# A nanobody against a basic helix and an exposed strand

A surface that sets clustered positive charges beside an exposed β-strand poses a double chemical problem. Arginine and lysine are well solvated, so a binder must repay the water it strips from them, while strand backbone accepts hydrogen bonds only from well-aligned partners. The target here was a DUF3301 domain-containing protein from Gammaproteobacteria, possibly one domain of it, and the binder was a nanobody. All structures and outcomes were computed predictions, not measurements.

Target sequence: MWYWWNAKGAKELALNTTRRHCRKLELQLLDDSIALRGFWLKRDSRGRTRLWRSYNFEFSSTGDDRYQGQIVLLGLNVETIDLQTHRFES

Starting nanobody: QVKLQESGGGLVQPGESLTLSCAVSVRDFGSYDLGWYRQAPGKQREMVASILTENGGAYLDSVKGRFTVSRDNTKNTVKLQMNSLKPEDTAIYYCNADYLEDGELYKYWGQGTQVTVSS

Folding the sequences together gives this model.
Amino acid sequence: MWYWWNAKGAKELALNTTRRHCRKLELQLLDDSIALRGFWLKRDSRGRTRLWRSYNFEFSSTGDDRYQGQIVLLGLNVETIDLQTHRFES
Amino acid sequence: QVKLQESGGGLVQPGESLTLSCAVSVRDFGSYDLGWYRQAPGKQREMVASILTENGGAYLDSVKGRFTVSRDNTKNTVKLQMNSLKPEDTAIYYCNADYLEDGELYKYWGQGTQVTVSS
Repeated sequence: MWYWWNAKGAKELALNTTRRHCRKLELQLLDDSIALRGFWLKRDSRGRTRLWRSYNFEFSSTGDDRYQGQIVLLGLNVETIDLQTHRFES
Repeated sequence: QVKLQESGGGLVQPGESLTLSCAVSVRDFGSYDLGWYRQAPGKQREMVASILTENGGAYLDSVKGRFTVSRDNTKNTVKLQMNSLKPEDTAIYYCNADYLEDGELYKYWGQGTQVTVSS
């Protein structure tokens, strides 16, 4: 089935990408989870209509703080990850 | 051995553009996560841009819309297009390659290239 990427597949891609990104930046993804914030229909760079999804997550930089993050997918492509400004080592 | 060599830094005026390039000497370029960091004097190194997928990137908020990261898998190069440069962008810019294997993260860095935006 060529579209096995469904809502569960999109969330799995988003979560795995967020985990990897946090690990590379030495951040802790809190609760090892993301939450769907919203979705819309949007056109990609080739003019095709795709499902745009936004997920929120929380991360810690020091283990005793919480910051907000967002990962955005357009279709089944990761578009961006945005992290709230955070401390590195304190 | 993994070697990263940055180029393209220099002295520019505010509003000008620079393109940084990084040659990555590895056997399996596609297995590495690639990006750019920078470090200004007296500050910690910060992520500027990271390639997420072939069409996506993560960017430091202050550079969004101005900087674009890309990779060329045929030339094993990573580029950072920096437009509308500001004095606050003055820093040493480092190319970064990360490799994740068996739960272990290996981080590799270039020597850095200086970007100076005059005030």

Numbering ran sequentially along each chain, not by an antibody scheme. The target offered a helix bearing Arg20, His21, Arg23, Lys24 and Leu25, and a strand running from Val78 to Leu83. Every edit was made in the binder, and each variant was compared with its parent, the best design up to that point.

## Across the helix and strand

Asp33→Ser/Ser50→Leu/Gly57→Thr/Leu100→Lys came first. Asp33, in CDR1, had formed salt bridges with target Arg20 and Lys24, and Leu100, in CDR3, had rested on Arg20. In CDR2, Ser50 had grazed target His21 and Lys24, and Gly57 had paired with the backbone of target Glu79. For this variant, predicted affinity declined steeply, and no reliable pose emerged. Removing an acid and adding a base beside a positive helix may have hurt, but no single edit could be blamed.

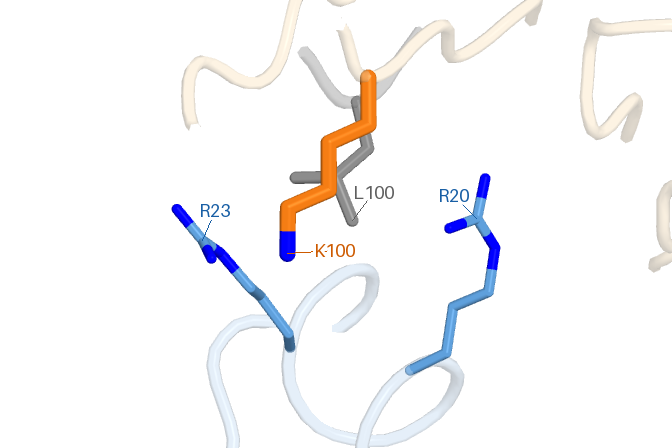
Leu100→Lys laid onto the parent's pose near target Arg20 and Arg23, with the old side chain gray, the new one orange and target residues blue. These views use one predicted model apiece and draw its polar contacts as dashes; the text goes by what most predictions agree on, which may be fewer bonds.

Asp33→Glu/Asp98→Glu/Leu105→Glu/Lys107→Asp lengthened the CDR1 acid and changed CDR3. Asp98 had lain against target Lys24, Leu105 against Arg23 and Lys24, and Lys107 had hydrogen-bonded to the Lys24 backbone. With these edits in place, predicted binding fell sharply. The complex could not be placed with confidence, suggesting that extra negative charge was no substitute for fit.

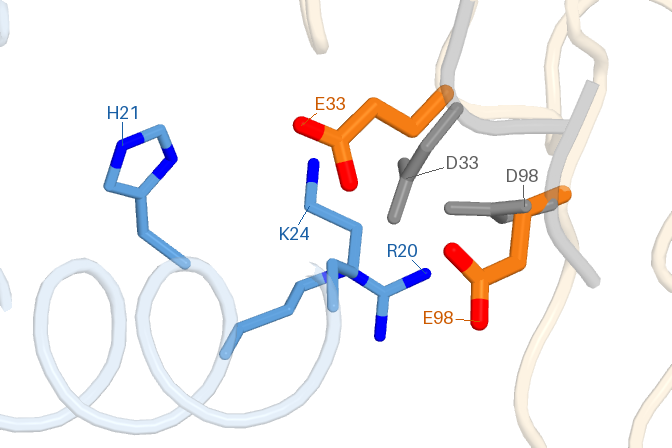
Asp33→Glu and Asp98→Glu laid onto the parent's pose near target Arg20, His21 and Lys24.

Thr53→Leu replaced a CDR2 residue that touched target Val78 and hydrogen-bonded to its backbone. Relative to the parent, modelled affinity was greatly lowered, and the pose became uncertain. Leucine is larger and has no hydroxyl, so it probably disturbed a close polar contact.

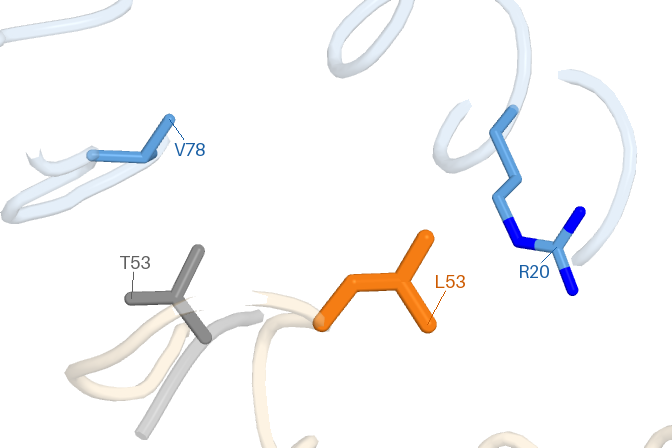
Thr53→Leu laid onto the parent's pose beside target Arg20 and Val78.

Gly103→Asp added an acid in CDR3, where the glycine backbone had hydrogen-bonded to target Arg23. Predicted affinity held steady, and the parent was retained. The backbone bond survived but no salt bridge appeared, so the carboxylate seemingly contributed little.

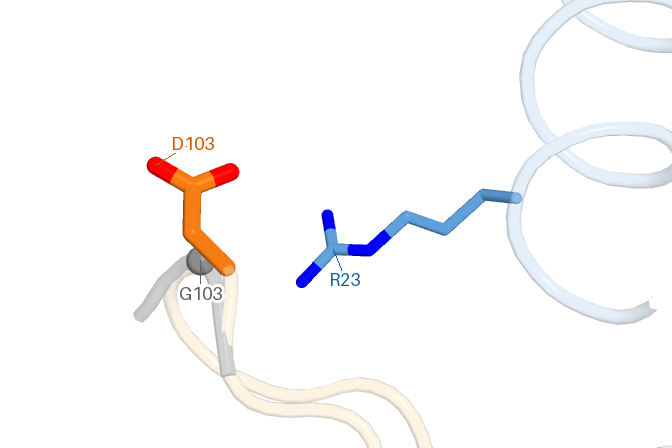
Gly103→Asp beside target Arg23.

Gly57→Pro altered the residue paired with the backbone of target Glu79. With proline in place, computed binding fell heavily, leaving no dependable pose. Proline lacks an amide hydrogen and restricts the main chain, either of which could have spoiled strand pairing.

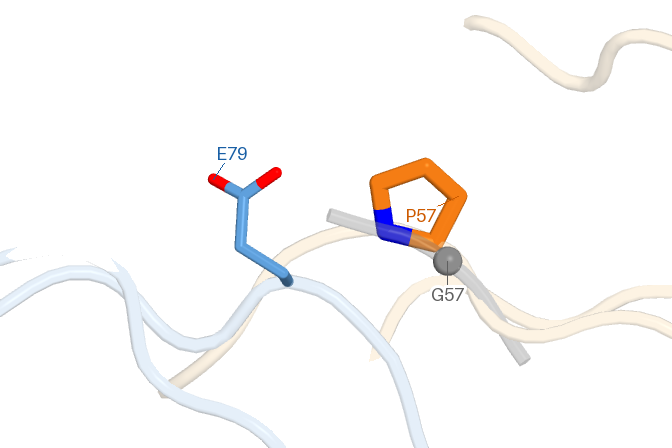
Gly57→Pro laid onto the parent's pose next to target Glu79.

Asp33→Glu was then tried alone, at the acid bridging target Arg20 and Lys24. Expected affinity was lowered by a wide margin, with no convincing pose. The charge was unchanged, so the extra methylene probably misplaced the carboxylate. This edit alone could have accounted for the loss in the earlier acidic combination.

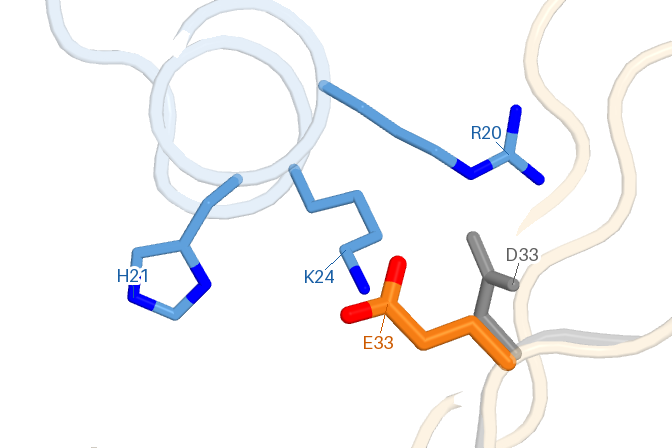
Asp33→Glu laid onto the parent's pose among target Arg20, His21 and Lys24.

Gly103→Trp returned to the backbone contact with target Arg23. For this variant, predicted affinity declined sharply, and the binding mode was unresolved. Since aspartate had been tolerated, glycine itself was not essential, and the bulk of the indole was the likelier problem.

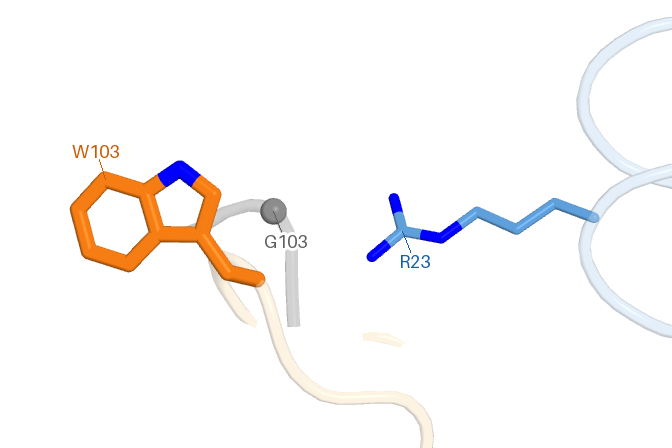
Gly103→Trp beside target Arg23.

## In and around CDR2

Ala58→Ser put a hydroxyl on a CDR2 residue that only brushed target His21 and Ile81. With it in place, modelled binding fell a long way, and no trustworthy pose remained. A polar group may have been unwelcome beside isoleucine, though such faint contacts did not explain the size of the loss.

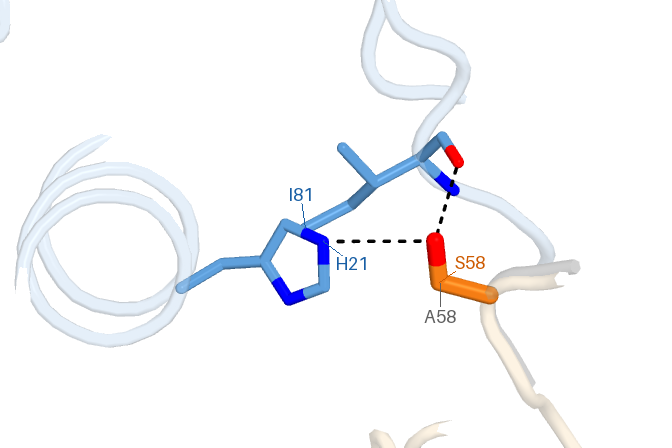
Ala58→Ser near target His21 and Ile81.

Asp33→Tyr/Gly56→Val/Leu100→Tyr/Leu105→Tyr enlarged the binder's side chains at both parts of the site. Gly56 had skimmed target Val78 and Glu79, while the others had met the helix at Arg20, Arg23 and Lys24. Predicted affinity was greatly lowered, and the pose was undetermined. Losing the Asp33 salt bridges was a plausible cause, but the edits could not be judged separately.

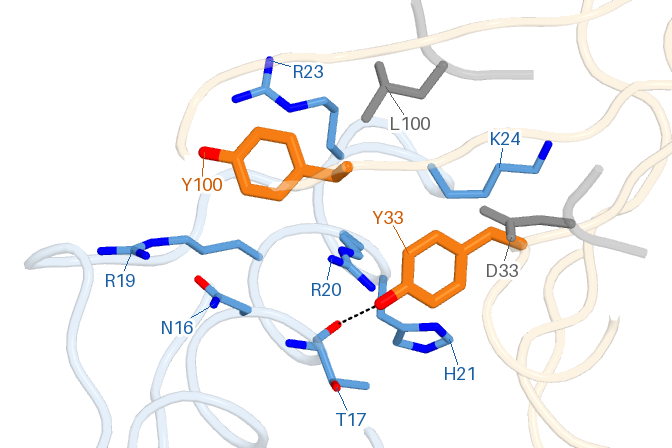
Asp33→Tyr and Leu100→Tyr along the target helix, including Arg20, His21, Arg23 and Lys24.

Gly56→Asn changed only the glycine lying lightly against target Val78 and Glu79. Computed affinity declined steeply, with no settled pose. Glycine allows tight turns and close approach, and a side chain may have interfered with either.

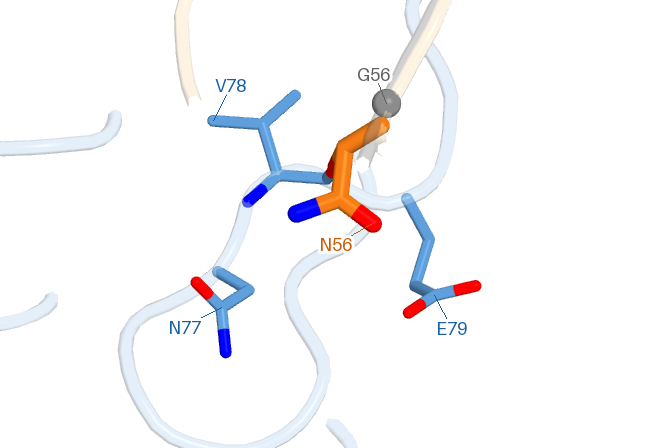
Gly56→Asn near target Asn77, Val78 and Glu79.

Gly56→Glu placed an acid at the same light contact. Predicted binding fell sharply here too, and the pose was unreliable. Repulsion from target Glu79 was possible, but neutral asparagine had also fared badly, which pointed more toward space or backbone shape.

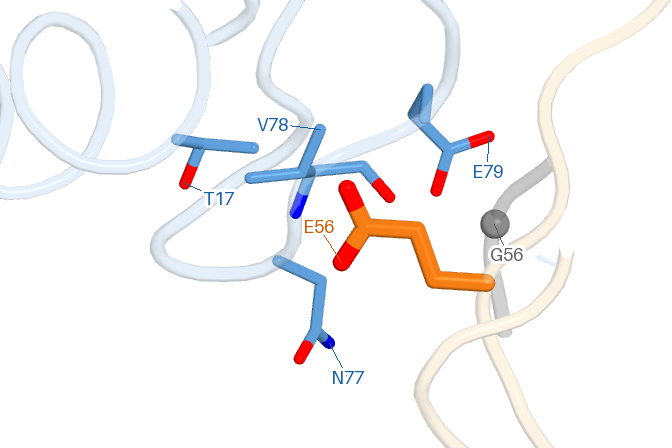
Gly56→Glu laid onto the parent's pose near target Thr17, Asn77, Val78 and Glu79.

Thr53→Trp revisited the residue hydrogen-bonded to the backbone of target Val78. Modelled affinity was much lowered, and no clear pose was found. Together with the leucine result, this suggested that the position suited a small polar residue better than a large hydrophobic one.

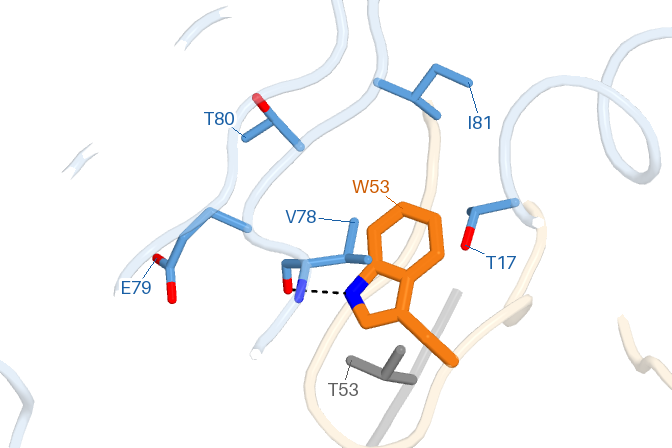
Thr53→Trp near target Thr17 and the strand from Val78 to Ile81.

## Target Arg20 and the strand edge

Leu100→Asn made a polar residue of the leucine resting on target Arg20. For this variant, predicted affinity declined, less drastically than in the preceding losses, though the pose was again uncertain. Arginine has a hydrocarbon stem and a flat face, which asparagine probably covered less well.

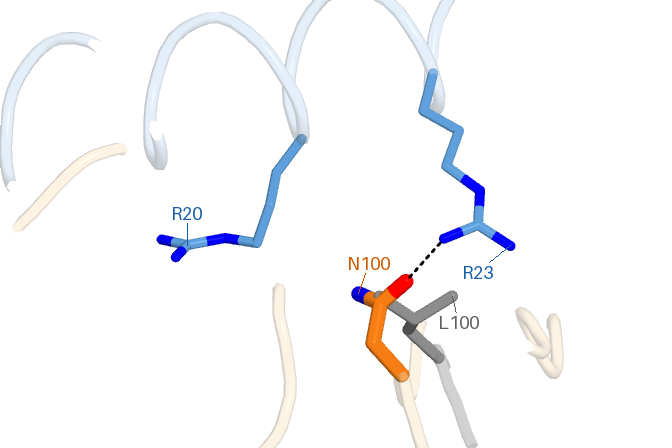
Leu100→Asn beside target Arg20 and Arg23.

Ala58→Ile enlarged the slight contact with target His21 and Ile81. With isoleucine in place, computed binding fell heavily, and no credible pose resulted. Hydrophobicity alone was evidently insufficient, and branching close to the backbone may have fitted poorly.

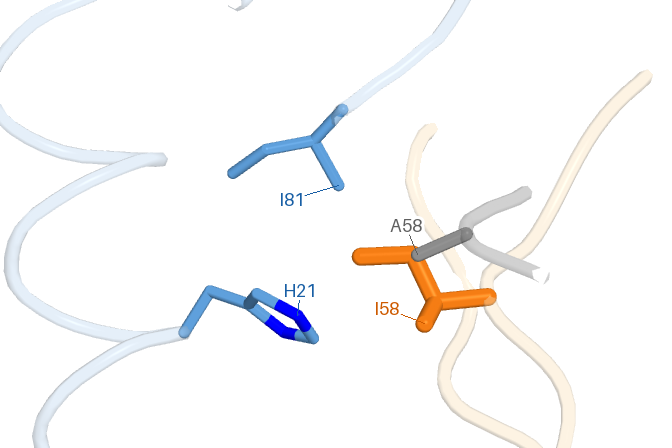
Ala58→Ile near target His21 and Ile81.

Gly57→Thr, now by itself, changed the backbone partner of target Glu79. Relative to the parent, predicted affinity was greatly raised, and this variant became the new parent. Thr57 paired with the backbones of both target Glu79 and Ile81. Elsewhere, binder Thr53 hydrogen-bonded to target Arg20, and binder Glu54 gained a salt bridge with Arg20 and a hydrogen bond to Thr17. Binder Leu52 lost its packing on the strand.

Threonine favors extended backbone and, unlike proline, keeps its amide hydrogen, so it probably steadied the pairing. The same edit had been in the very first variant, whose companion edits had apparently masked its value.

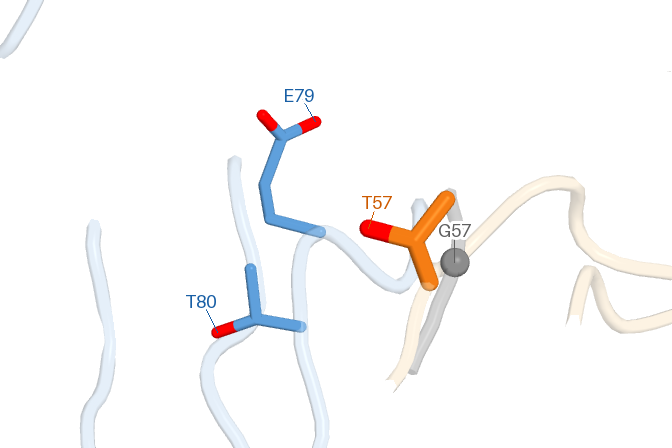
Gly57→Thr beside target Glu79 and Thr80.

Ala58→Tyr followed on this parent, in which the alanine packed against target Ile81. Predicted affinity improved, and the edit was carried forward. Tyr58 reached target His21, Ile81 and Leu83, spanning helix and strand. Binder Met47 gained contact with His21 and Ser50 a hydrogen bond to target Lys24, while binder Tyr37 left target Leu25. The flat ring probably covered a patch that serine and isoleucine could not, although those had been tried before Thr57 was present.

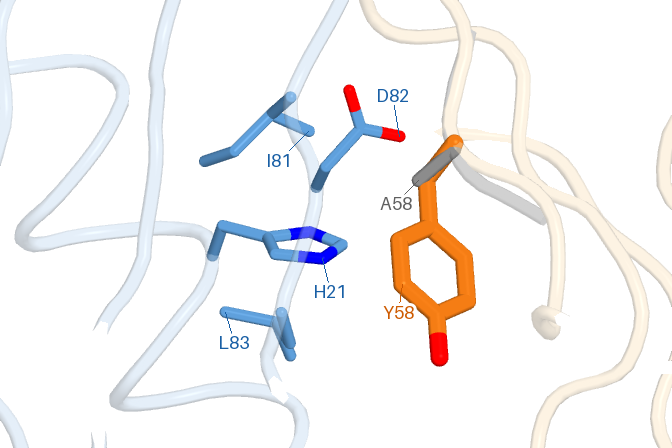
Ala58→Tyr among target His21, Ile81, Asp82 and Leu83.

## The surroundings of target Lys24

Ser50→Asp/Glu54→Gly/Leu100→Trp/Lys107→Arg combined changes in CDR2 and CDR3. Ser50 had hydrogen-bonded to target Lys24, and Lys107 to its backbone. Glu54 had touched target Leu13 and Val78 and formed a salt bridge with Arg20, on which Leu100 lay. With these edits in place, modelled binding rose, and all were kept in the next parent.

Asp50 formed a salt bridge with Lys24, Trp100 spread over Arg20, Arg23 and Lys24, and Arg107 kept the backbone bond while also packing on Lys24. Binder Asp98 and Glu104 gained salt bridges to Lys24 and Arg23, respectively. Gly54 merely grazed Val78, and Arg20 lost its bonds to binder positions 33, 53 and 54. Enclosing Lys24 more fully may have outweighed those losses, but no edit could be credited individually.

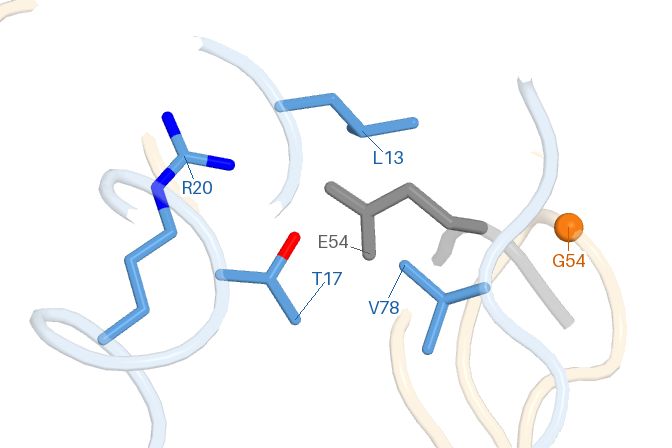
Glu54→Gly near target Leu13, Thr17, Arg20 and Val78.

Asp33→Asn/Thr57→Arg/Tyr58→Leu/Asp98→Gln altered both halves of the interface. The aspartates had formed salt bridges with target Lys24, Thr57 had paired with the target strand, and Tyr58 had covered target His21, Ile81 and Leu83. Predicted affinity was greatly lowered, no secure pose remained, and the parent stood. Neutralizing the acids and removing the ring were both plausible causes, though neither was isolated.

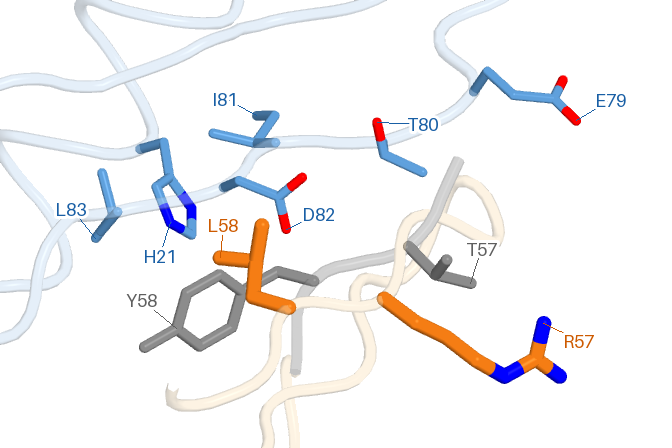
Tyr58→Leu and Thr57→Arg near target His21 and the strand from Glu79 to Leu83.

## What the target wanted from a binder

The best design carried Ser50→Asp/Glu54→Gly/Gly57→Thr/Ala58→Tyr/Leu100→Trp/Lys107→Arg. Its predicted binding was far better than that of the starting nanobody, and its interface was modelled with confidence.

Final nanobody: QVKLQESGGGLVQPGESLTLSCAVSVRDFGSYDLGWYRQAPGKQREMVADILTGNGTYYLDSVKGRFTVSRDNTKNTVKLQMNSLKPEDTAIYYCNADYWEDGELYRYWGQGTQVTVSS

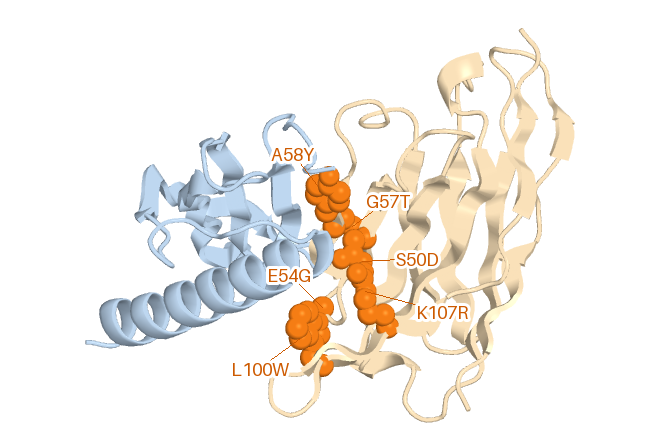
The final complex, with the target pale blue, the binder pale orange and side chains that differ from the start shown as orange spheres.

Along the target strand, the predictions favored backbone pairing with Val78, Glu79 and Ile81, supplied by binder Gly56 and Thr57. Threonine at 57 gave the largest predicted gain, and tyrosine beside it at 58 linked target His21 to Ile81 and Leu83. Binder Lys64 retained a salt bridge with target Asp82.

On the helix, the predictions favored short, well-placed acids around target Lys24, at binder positions 33, 50 and 98, with Glu104 meeting target Arg23. They also favored nonpolar cover for the long basic side chains, provided by binder Met47, Trp100 and Leu105, while Arg107 held the Lys24 backbone. Support for Asp50, Gly54, Trp100 and Arg107 applied only to the group.

The predictions argued against lengthening binder Asp33, putting large hydrophobic residues at 53, adding side chains at 56, or placing proline at 57, serine or isoleucine at 58, asparagine at 100 or tryptophan at 103. Overall, they favored charge and bulk only where these matched the geometry of the helix and strand.